The target was an RBBP9/YdeN family alpha/beta hydrolase from Campylobacter, possibly a single domain of it: MKQKHLYIVHGYDASPTSHWFGWLKRKLVSDDVKVDIIKMPTPATPKLEEWLEVLSNSINFDDEVYLVGHSLGCPTILNFLQGPAAKAQISGVLLVNGFAGSIPKFEFLDEFTSGGFDKFELAYEILKNMTSKGCSNLMLCKNGASSCSRA

The starting design was a 94-residue minibinder: SSMMTVVISFSGKIGITAVAVARNGRKLAGKENKDDPYALIKLVEKLSKSSELSEEERRFLEAMARAMRRVVEEGLSEEEIIEAFMRELIALDN

Predicted starting complex, target first:
């Protein structure tokens, strides 16, 4: 059996110690499951090309790969899967509080979503709907809050 | 080619807005479930019985329905919801 390997991709202005990432790692690590929380470069001034390069260098595709994204990490994962990893086998993806469009006051993040995600038609449609409802989630996640709802 | 994708959002106390199967998958779940937490679960369970699904797609929908029922019936916290869905994804094991 292939080694199961979960990678957690954090969002804007976050780190591997943010939110629930460490808790999830502790809950899921076992003899059969590895978990890595990937540290993204310059999280307060994120650059898509740099974040994709880190994913390409960090992920071991010889393993049974699972990806978990939070916030900006969600569109990052979708860009990765339709670009650098387009031909890779990924066993599962979990997208938590993501978005797929421009967020007012956060337009510097637009490069992460402006190309769209046509290859993930249903996930893309869901994330666009979350974008319209969830602009405050990024603001709360910047301050380290675990709940990012403005409902 | 059958990558299984779950999308969740914590809107309100329940935290689940939608479940989807991405990429080459069929539209398996709707976009919202506003007033009845069991409506999406019942839809997913009904879809899992369709003769048009592969066995892999059926197992995925059954796994998602299990996780959704736990969320509602056990009142899982946000972190516990994330864990529950991730455990089901890992357990599908092909």
């Amino acid at each position: 059996m292939k080694q199961k390997h979960l990678y957690i991709v954090h969002g804007y202005d976050a780190s591997p110690t943010s939110h629930w990432f460490g808790w999830l790692k502790r809950k899921l690590v076992s003899d059969d499951v590895k978990v890595d929380i990937i540290k993204m470069p310059t999280p307060a001034t994120p650059k898509l090309e740099e974040w994709l390069e880190v994913l390409s260098n960090s992920i071991n595709f010889d393993d049974e790969v699972y990806l978990v994204g939070h916030s900006l990490g969600c569109p990052t994962i979708l860009n990765f899967l339709q670009g650098p990893a387009a031909k890779a086998q990924i066993s599962g993806v979990l997208l938590v509080n993501g978005f797929a469009g421009s967020i007012p006051k956060f337009e510097f993040l637009d490069e992460f979503t402006s190309g769209g995600f046509d290859k993930f038609e249903l996930a893309y449609e869901i994330l666009k709907n979350m974008t319209s409802k969830g602009c405050s989630n990024l603001m709360l996640c910047k301050n380290g809050a675990s709940s990012c709802s403005r409902a | 080619s059958s990558m299984m994708t779950v999308v969740i959002s914590f809107s309100g106390k329940i935290g689940i807005t939608a479940v989807a199967v991405a990429r080459n998958g069929r539209k398996l779940a709707g976009k919202e479930n506003k007033d009845d937490p069991y409506a999406l679960i019942k839809l997913v369970e009904k879809l899992s019985k369709s003769s048009e699904l592969s066995e892999e797609e059926r197992r995925f929908l059954e796994a998602m329905a299990r996780a959704m029922r736990r969320v509602v019936e056990e009142g899982l916290s946000e972190e516990e919801i994330i864990e529950a869905f991730m455990r089901e994804l890992i357990a599908l094991d092909n």

In the starting model, the binder's first strand paired through backbone hydrogen bonds with target Val93, Leu95 and Asn97. Its second strand rested against target Leu122 and Ile126. Its third helix covered a largely hydrophobic target surface that included Leu6, Trp20, Trp23, Leu24, Leu28 and Tyr66. All structures and effects on binding described here were computed by structure prediction, and none was measured. Each variant was compared with the parent sequence, the best design up to that point.

Val6→Leu/Arg87→Gly underperformed in silico. Val6, in the binder's first strand, had paired with target Val93 and Leu95, whereas Leu6 lay against target Leu138 and Leu140 in a shifted pose. In the third helix, Gly87 lost the arginine's hydrogen bond to the backbone of target Lys27 and only grazed target Leu28. Glycine also tends to destabilize helices, but the two changes could not be judged separately.

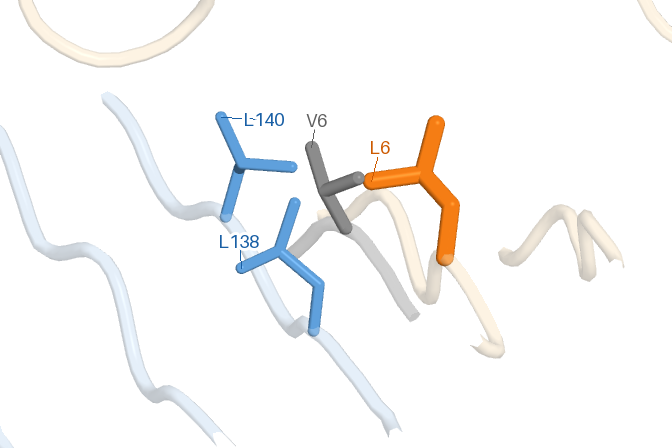
Val6→Leu beside target Leu138 and Leu140, with the old binder overlaid on the new pose, the old side chain gray, the new one orange and target residues blue. In every panel, a dashed line is a polar contact in that particular model; the text follows the consensus of the predictions, so the two can differ.

Ser11→Arg/Ile82→Trp gave far weaker predicted binding. Ile82, in the third helix, had fitted against target Trp20, Leu24 and Val96, and tryptophan lost the Leu24 contact. The binder moved, so that Arg11 made a new backbone bond with target Ser91 while binder Met4 lost its pairing with target Val93. The indole may have been too large for the site, although the arginine could also have been responsible.

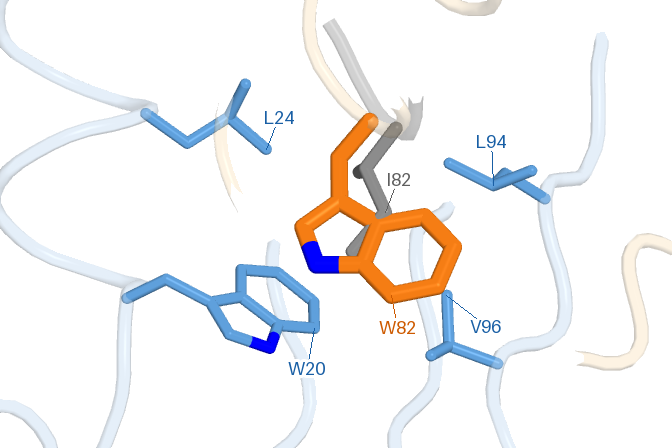
Ile82→Trp with target Trp20, Leu24, Leu94 and Val96.

Ser11→Asp outperformed the parent sequence in silico and was carried forward. Neither side chain at this first-strand position made a lasting contact with the target. Nearby, binder Ser9 gained a hydrogen bond to target Asn97, while binder Ala20 lost touch with target Leu122. The benefit appeared to be indirect, and the contacts did not establish its cause.

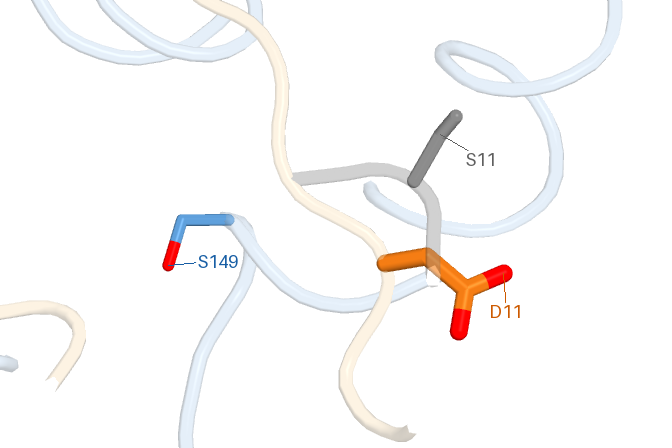
Ser11→Asp with target Ser149.

Ser2→Tyr left predicted binding about the same and was not retained. The serine, in the binder's N-terminal loop, had only brushed target Gln89, Ile90 and Ser91, and the tyrosine found no consistent partner. The pose nevertheless shifted, pairing binder Val7 with target Leu138 and bringing binder Phe60 onto target Leu140 and Lys142. These gains may have offset the contacts lost by binder Met3.

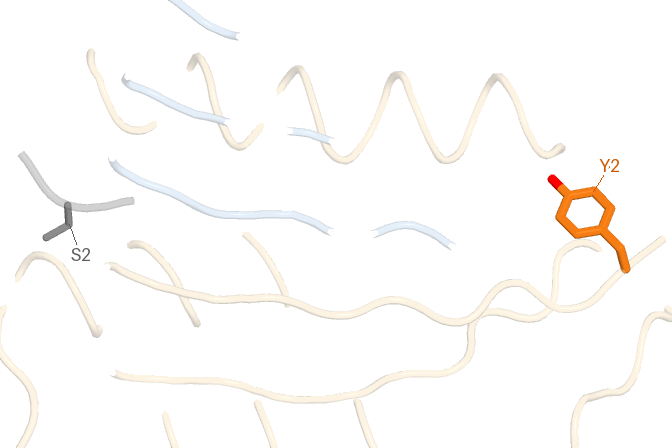
Ser2→Tyr, with the old binder overlaid on the new pose and no target residue near enough to be drawn.

With Glu52→Ser/Ala91→Arg, predicted binding was weaker. Neither binder position, one in a loop and the other in the third helix, engaged the target steadily before or after. The pose moved and binder Asp93 gained contacts with target Glu64 and Ser91, which did not explain the decline.

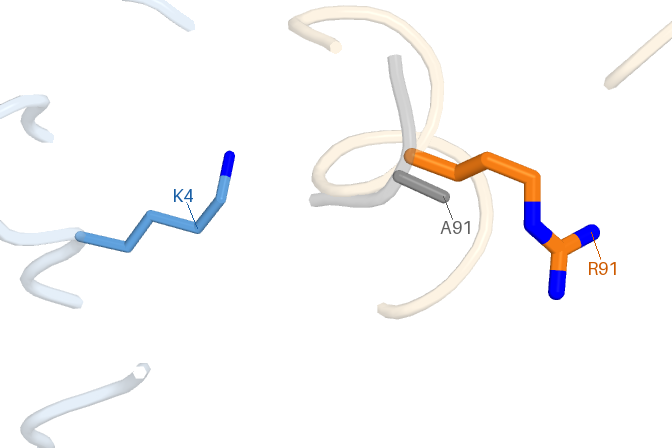
Ala91→Arg with target Lys4.

Val21→Tyr underperformed in silico. This second-strand valine had lightly touched target Leu122, and the tyrosine made no stable contact. In the shifted pose, binder Ile8 left target Val96 and binder Ser9 lost its bond to target Asn97. The larger ring may have disturbed the seating of the binder's sheet without adding packing of its own.

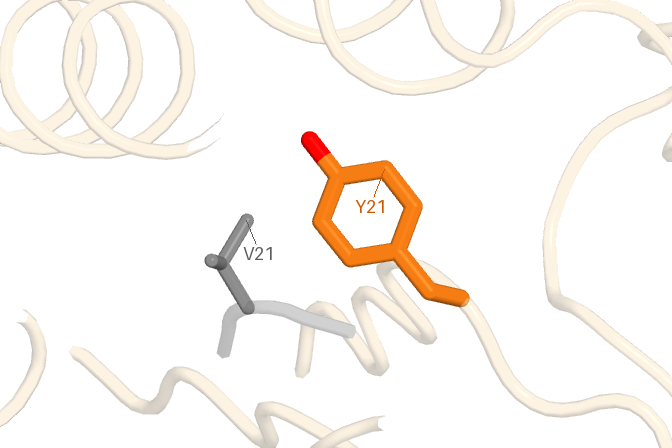
Val21→Tyr, with the old binder overlaid on the new pose and no target residue within drawing range.

Met4→Phe/Ile8→Leu strengthened predicted binding, and both first-strand changes joined Asp11 in the parent sequence. Phe4 kept the backbone bonds to target Ser91 and Val93. Leu8 kept those to target Leu95 and Asn97 and still touched target Leu94, though no longer Val96. The bond from binder Ser9 to target Asn97 disappeared, suggesting that it was dispensable. The contacts did not account for the gain, and neither change could be credited alone.

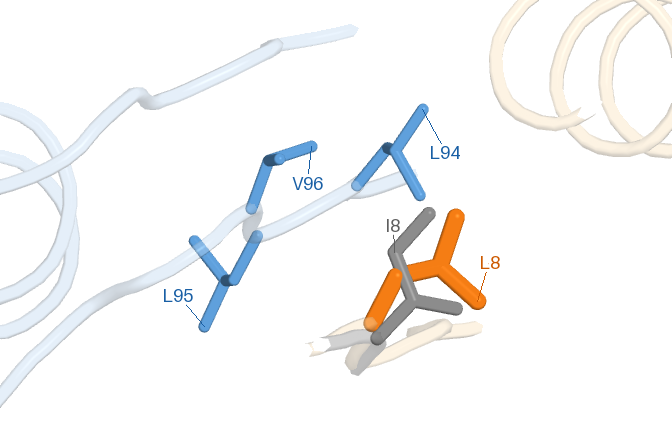
Ile8→Leu with target Leu94, Leu95 and Val96.

Predicted binding was weaker for Met86→Val. The methionine had reached from the third helix to target Leu6, Leu28, Tyr66 and Leu94, whereas valine reached only Leu28. The pose shifted, and binder Phe4 lost its bond to target Ser91. A long, flexible side chain probably filled this hydrophobic pocket better than a short, branched one, which is also less suited to a helix.

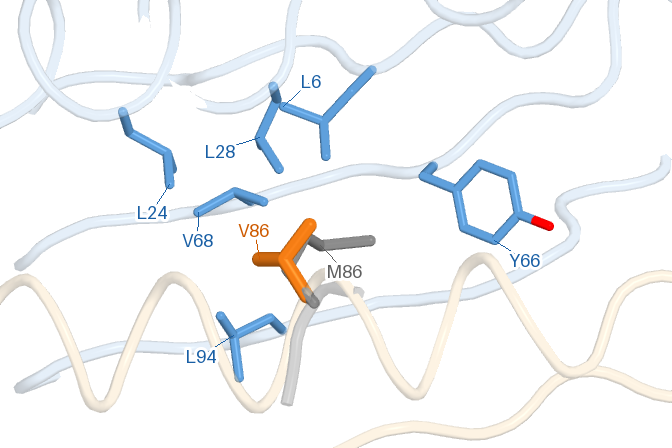
Met86→Val with target Leu6, Leu24, Leu28, Tyr66, Val68 and Leu94.

Val7→Ile performed on a par with the parent sequence in silico, so valine stayed. Both side chains extended from the first strand to target Leu95 and Ile126, and isoleucine also met target Ala123. The site apparently had room for the extra carbon but gained little from it.

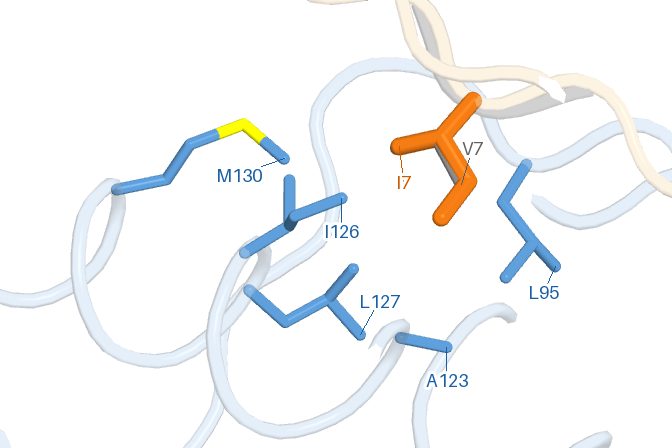
Val7→Ile with target Leu95, Ala123, Ile126, Leu127 and Met130.

Gly25→His underperformed in silico. The glycine, in a binder loop, had formed a backbone hydrogen bond with target Glu121, which histidine did not keep. Binder Thr5 gained a contact with target Leu95, but binder Phe4, Phe10 and Ala20 lost theirs with target Ser91, Asn97 and Ile126, respectively. The loop may have needed a backbone conformation that glycine adopts more easily.

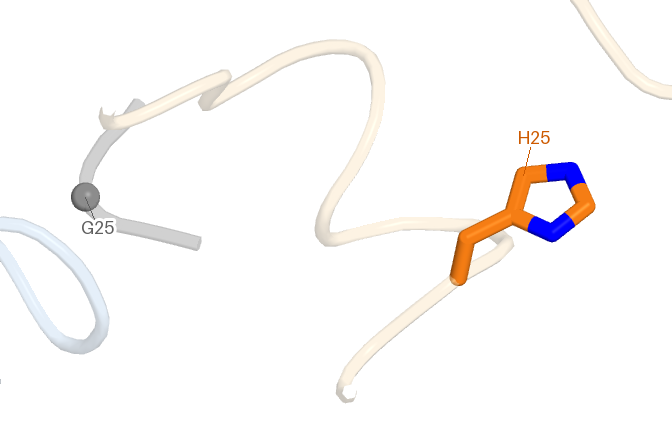
Gly25→His, with the old binder overlaid on the new pose and no target residue close enough to show.

Phe4→Tyr made no appreciable difference to predicted binding and was set aside. The backbone bonds from this first-strand position to target Ser91 and Val93 persisted. Because the position engaged the target through its main chain, the added hydroxyl probably had little to do.

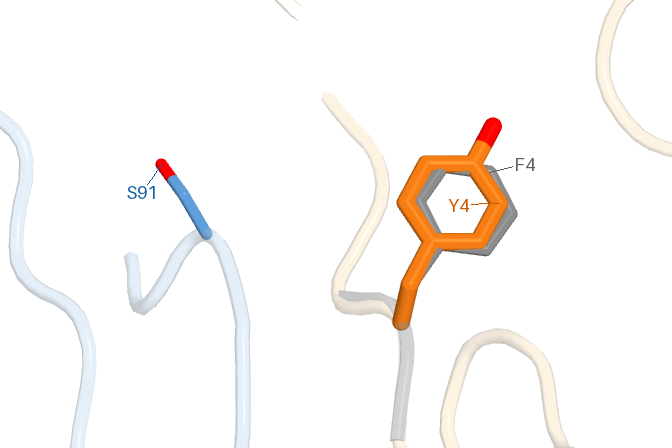
Phe4→Tyr with target Ser91.

Ala20→Tyr outperformed the parent sequence in silico and replaced it. Like the alanine, this second-strand tyrosine lay against target Ile126, but the binder settled differently. Binder Met3 left target Leu81, Ile90 and Val93 for Cys141, binder Phe4 paired with target Lys142, and binder Thr5 met target Met139. The larger ring may have covered the target helix better and favored this arrangement. A related shift had brought no gain with Ser2→Tyr, so relocation alone was probably insufficient.

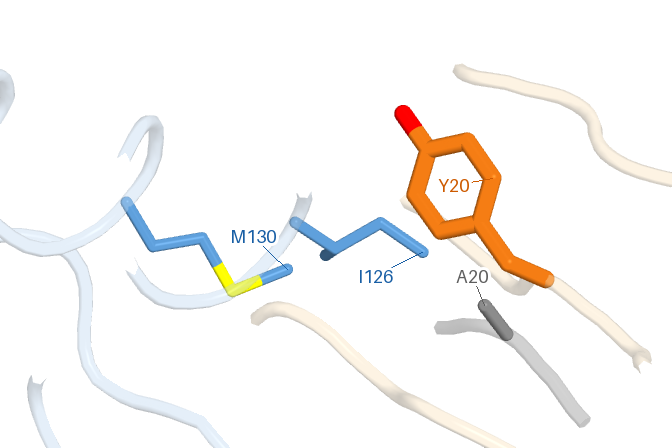
Ala20→Tyr with target Ile126 and Met130, with the old binder overlaid on the new pose.

Phe10→Arg/Asp93→Phe underperformed by a wide margin in silico. Phe10, in the first strand, had paired with target Ser136 and lain against Asn137 and Leu138, and arginine kept none of this. Asp93, in the third helix, had formed a salt bridge with target Lys142 and hydrogen bonds with target Lys4 and Tyr66, despite the like charge of nearby target Glu64. Phenylalanine traded these for packing against target Lys4, Leu6, Leu28, Val33 and Tyr66. The pose shifted, and binder Leu8 and Phe85 both left target Leu138. Either change could have driven the loss.

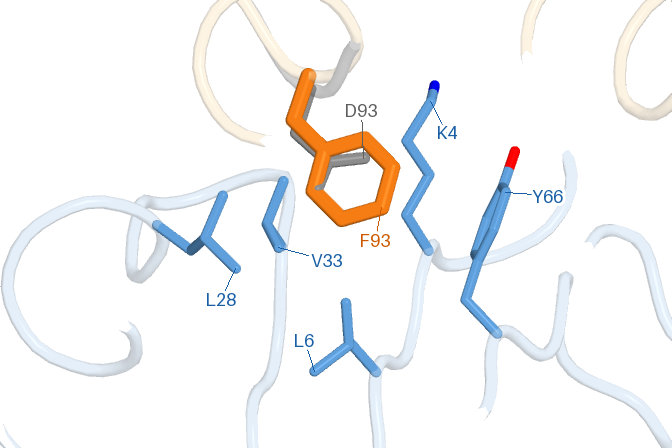
Asp93→Phe with target Lys4, Leu6, Leu28, Val33 and Tyr66, with the old binder overlaid on the new pose.

Asp93→His also gave weaker predicted binding. Histidine touched target Glu64 and Tyr66 and bonded to the backbone of target Ser91, but the salt bridge to target Lys142 was gone. Binder Met3 returned to target Leu81 and Ile90, and the first strand lost its contacts with target Met139, Cys141 and Lys142. Both replacements of Asp93 were consistent with its carboxylate helping to hold the pose, a benefit that seemed to outweigh repulsion from target Glu64.

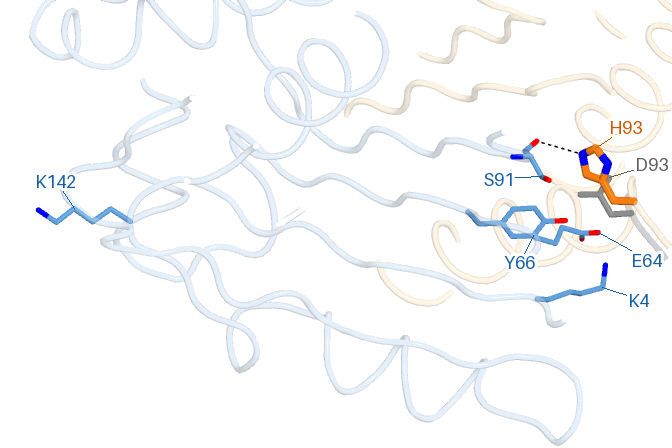
Asp93→His with target Lys4, Glu64, Tyr66, Ser91 and Lys142.

Ser1→Gln left predicted binding essentially unchanged and was not adopted. The N-terminal serine had grazed target Ser147, whereas glutamine touched and hydrogen-bonded to target Asn143. A polar bond at a mobile chain end may add little, because it competes with water.

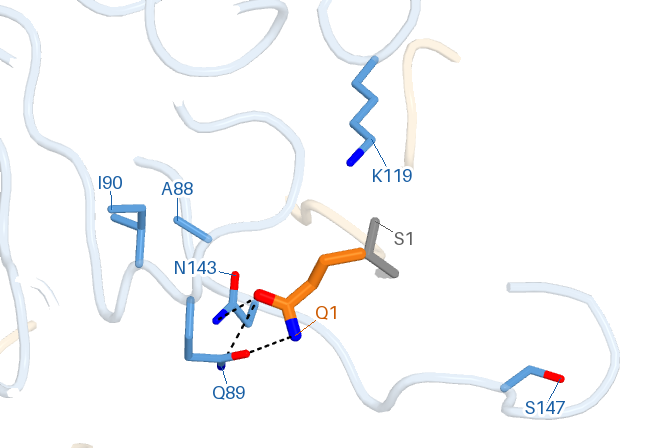
Ser1→Gln with target Ala88, Gln89, Ile90, Lys119, Asn143 and Ser147.

The best design overall carried Met4→Phe/Ile8→Leu/Ser11→Asp/Ala20→Tyr. Its interface was modelled with confidence, and its predicted binding was far stronger than that of the starting design.

Final sequence: SSMFTVVLSFDGKIGITAVYVARNGRKLAGKENKDDPYALIKLVEKLSKSSELSEEERRFLEAMARAMRRVVEEGLSEEEIIEAFMRELIALDN

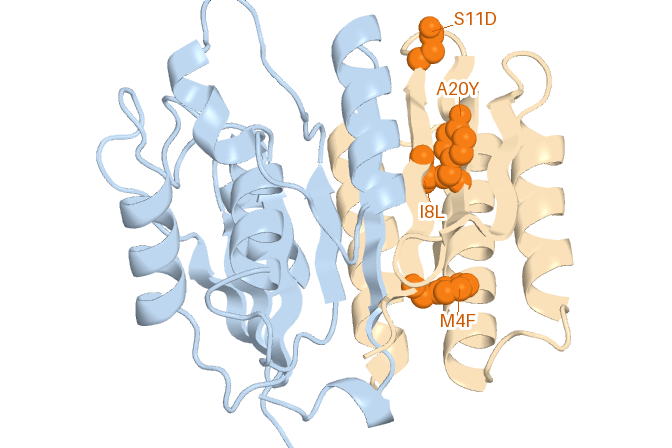
The final complex, with the target pale blue, the binder pale orange and the side chains that differ from the start as orange spheres.

Taken together, the predictions favored a binder strand whose backbone at positions 4, 6, 8 and 10 paired with target Lys142, Leu140, Leu138 and Ser136. Hydrophobic side chains supported this pairing, with binder Met3, Val7, Leu8 and Phe10 along the strand and Phe60 and Phe85 over target Leu138 to Lys142. Tyrosine was preferred to alanine at binder position 20, against target Ile126, and glycine to histidine at loop position 25. On the third helix, the favored residues were a medium-sized aliphatic Ile82 against target Trp20, Leu24 and Val96, a long Met86 among target Leu6, Leu28, Tyr66 and Leu94, and an acidic Asp93 beside target Lys142. The predictions argued against shortening Met86, enlarging Val21 or removing the charge at 93. On the less certain evidence of paired changes, they also disfavored arginine at 10, tryptophan at 82 and glycine at 87.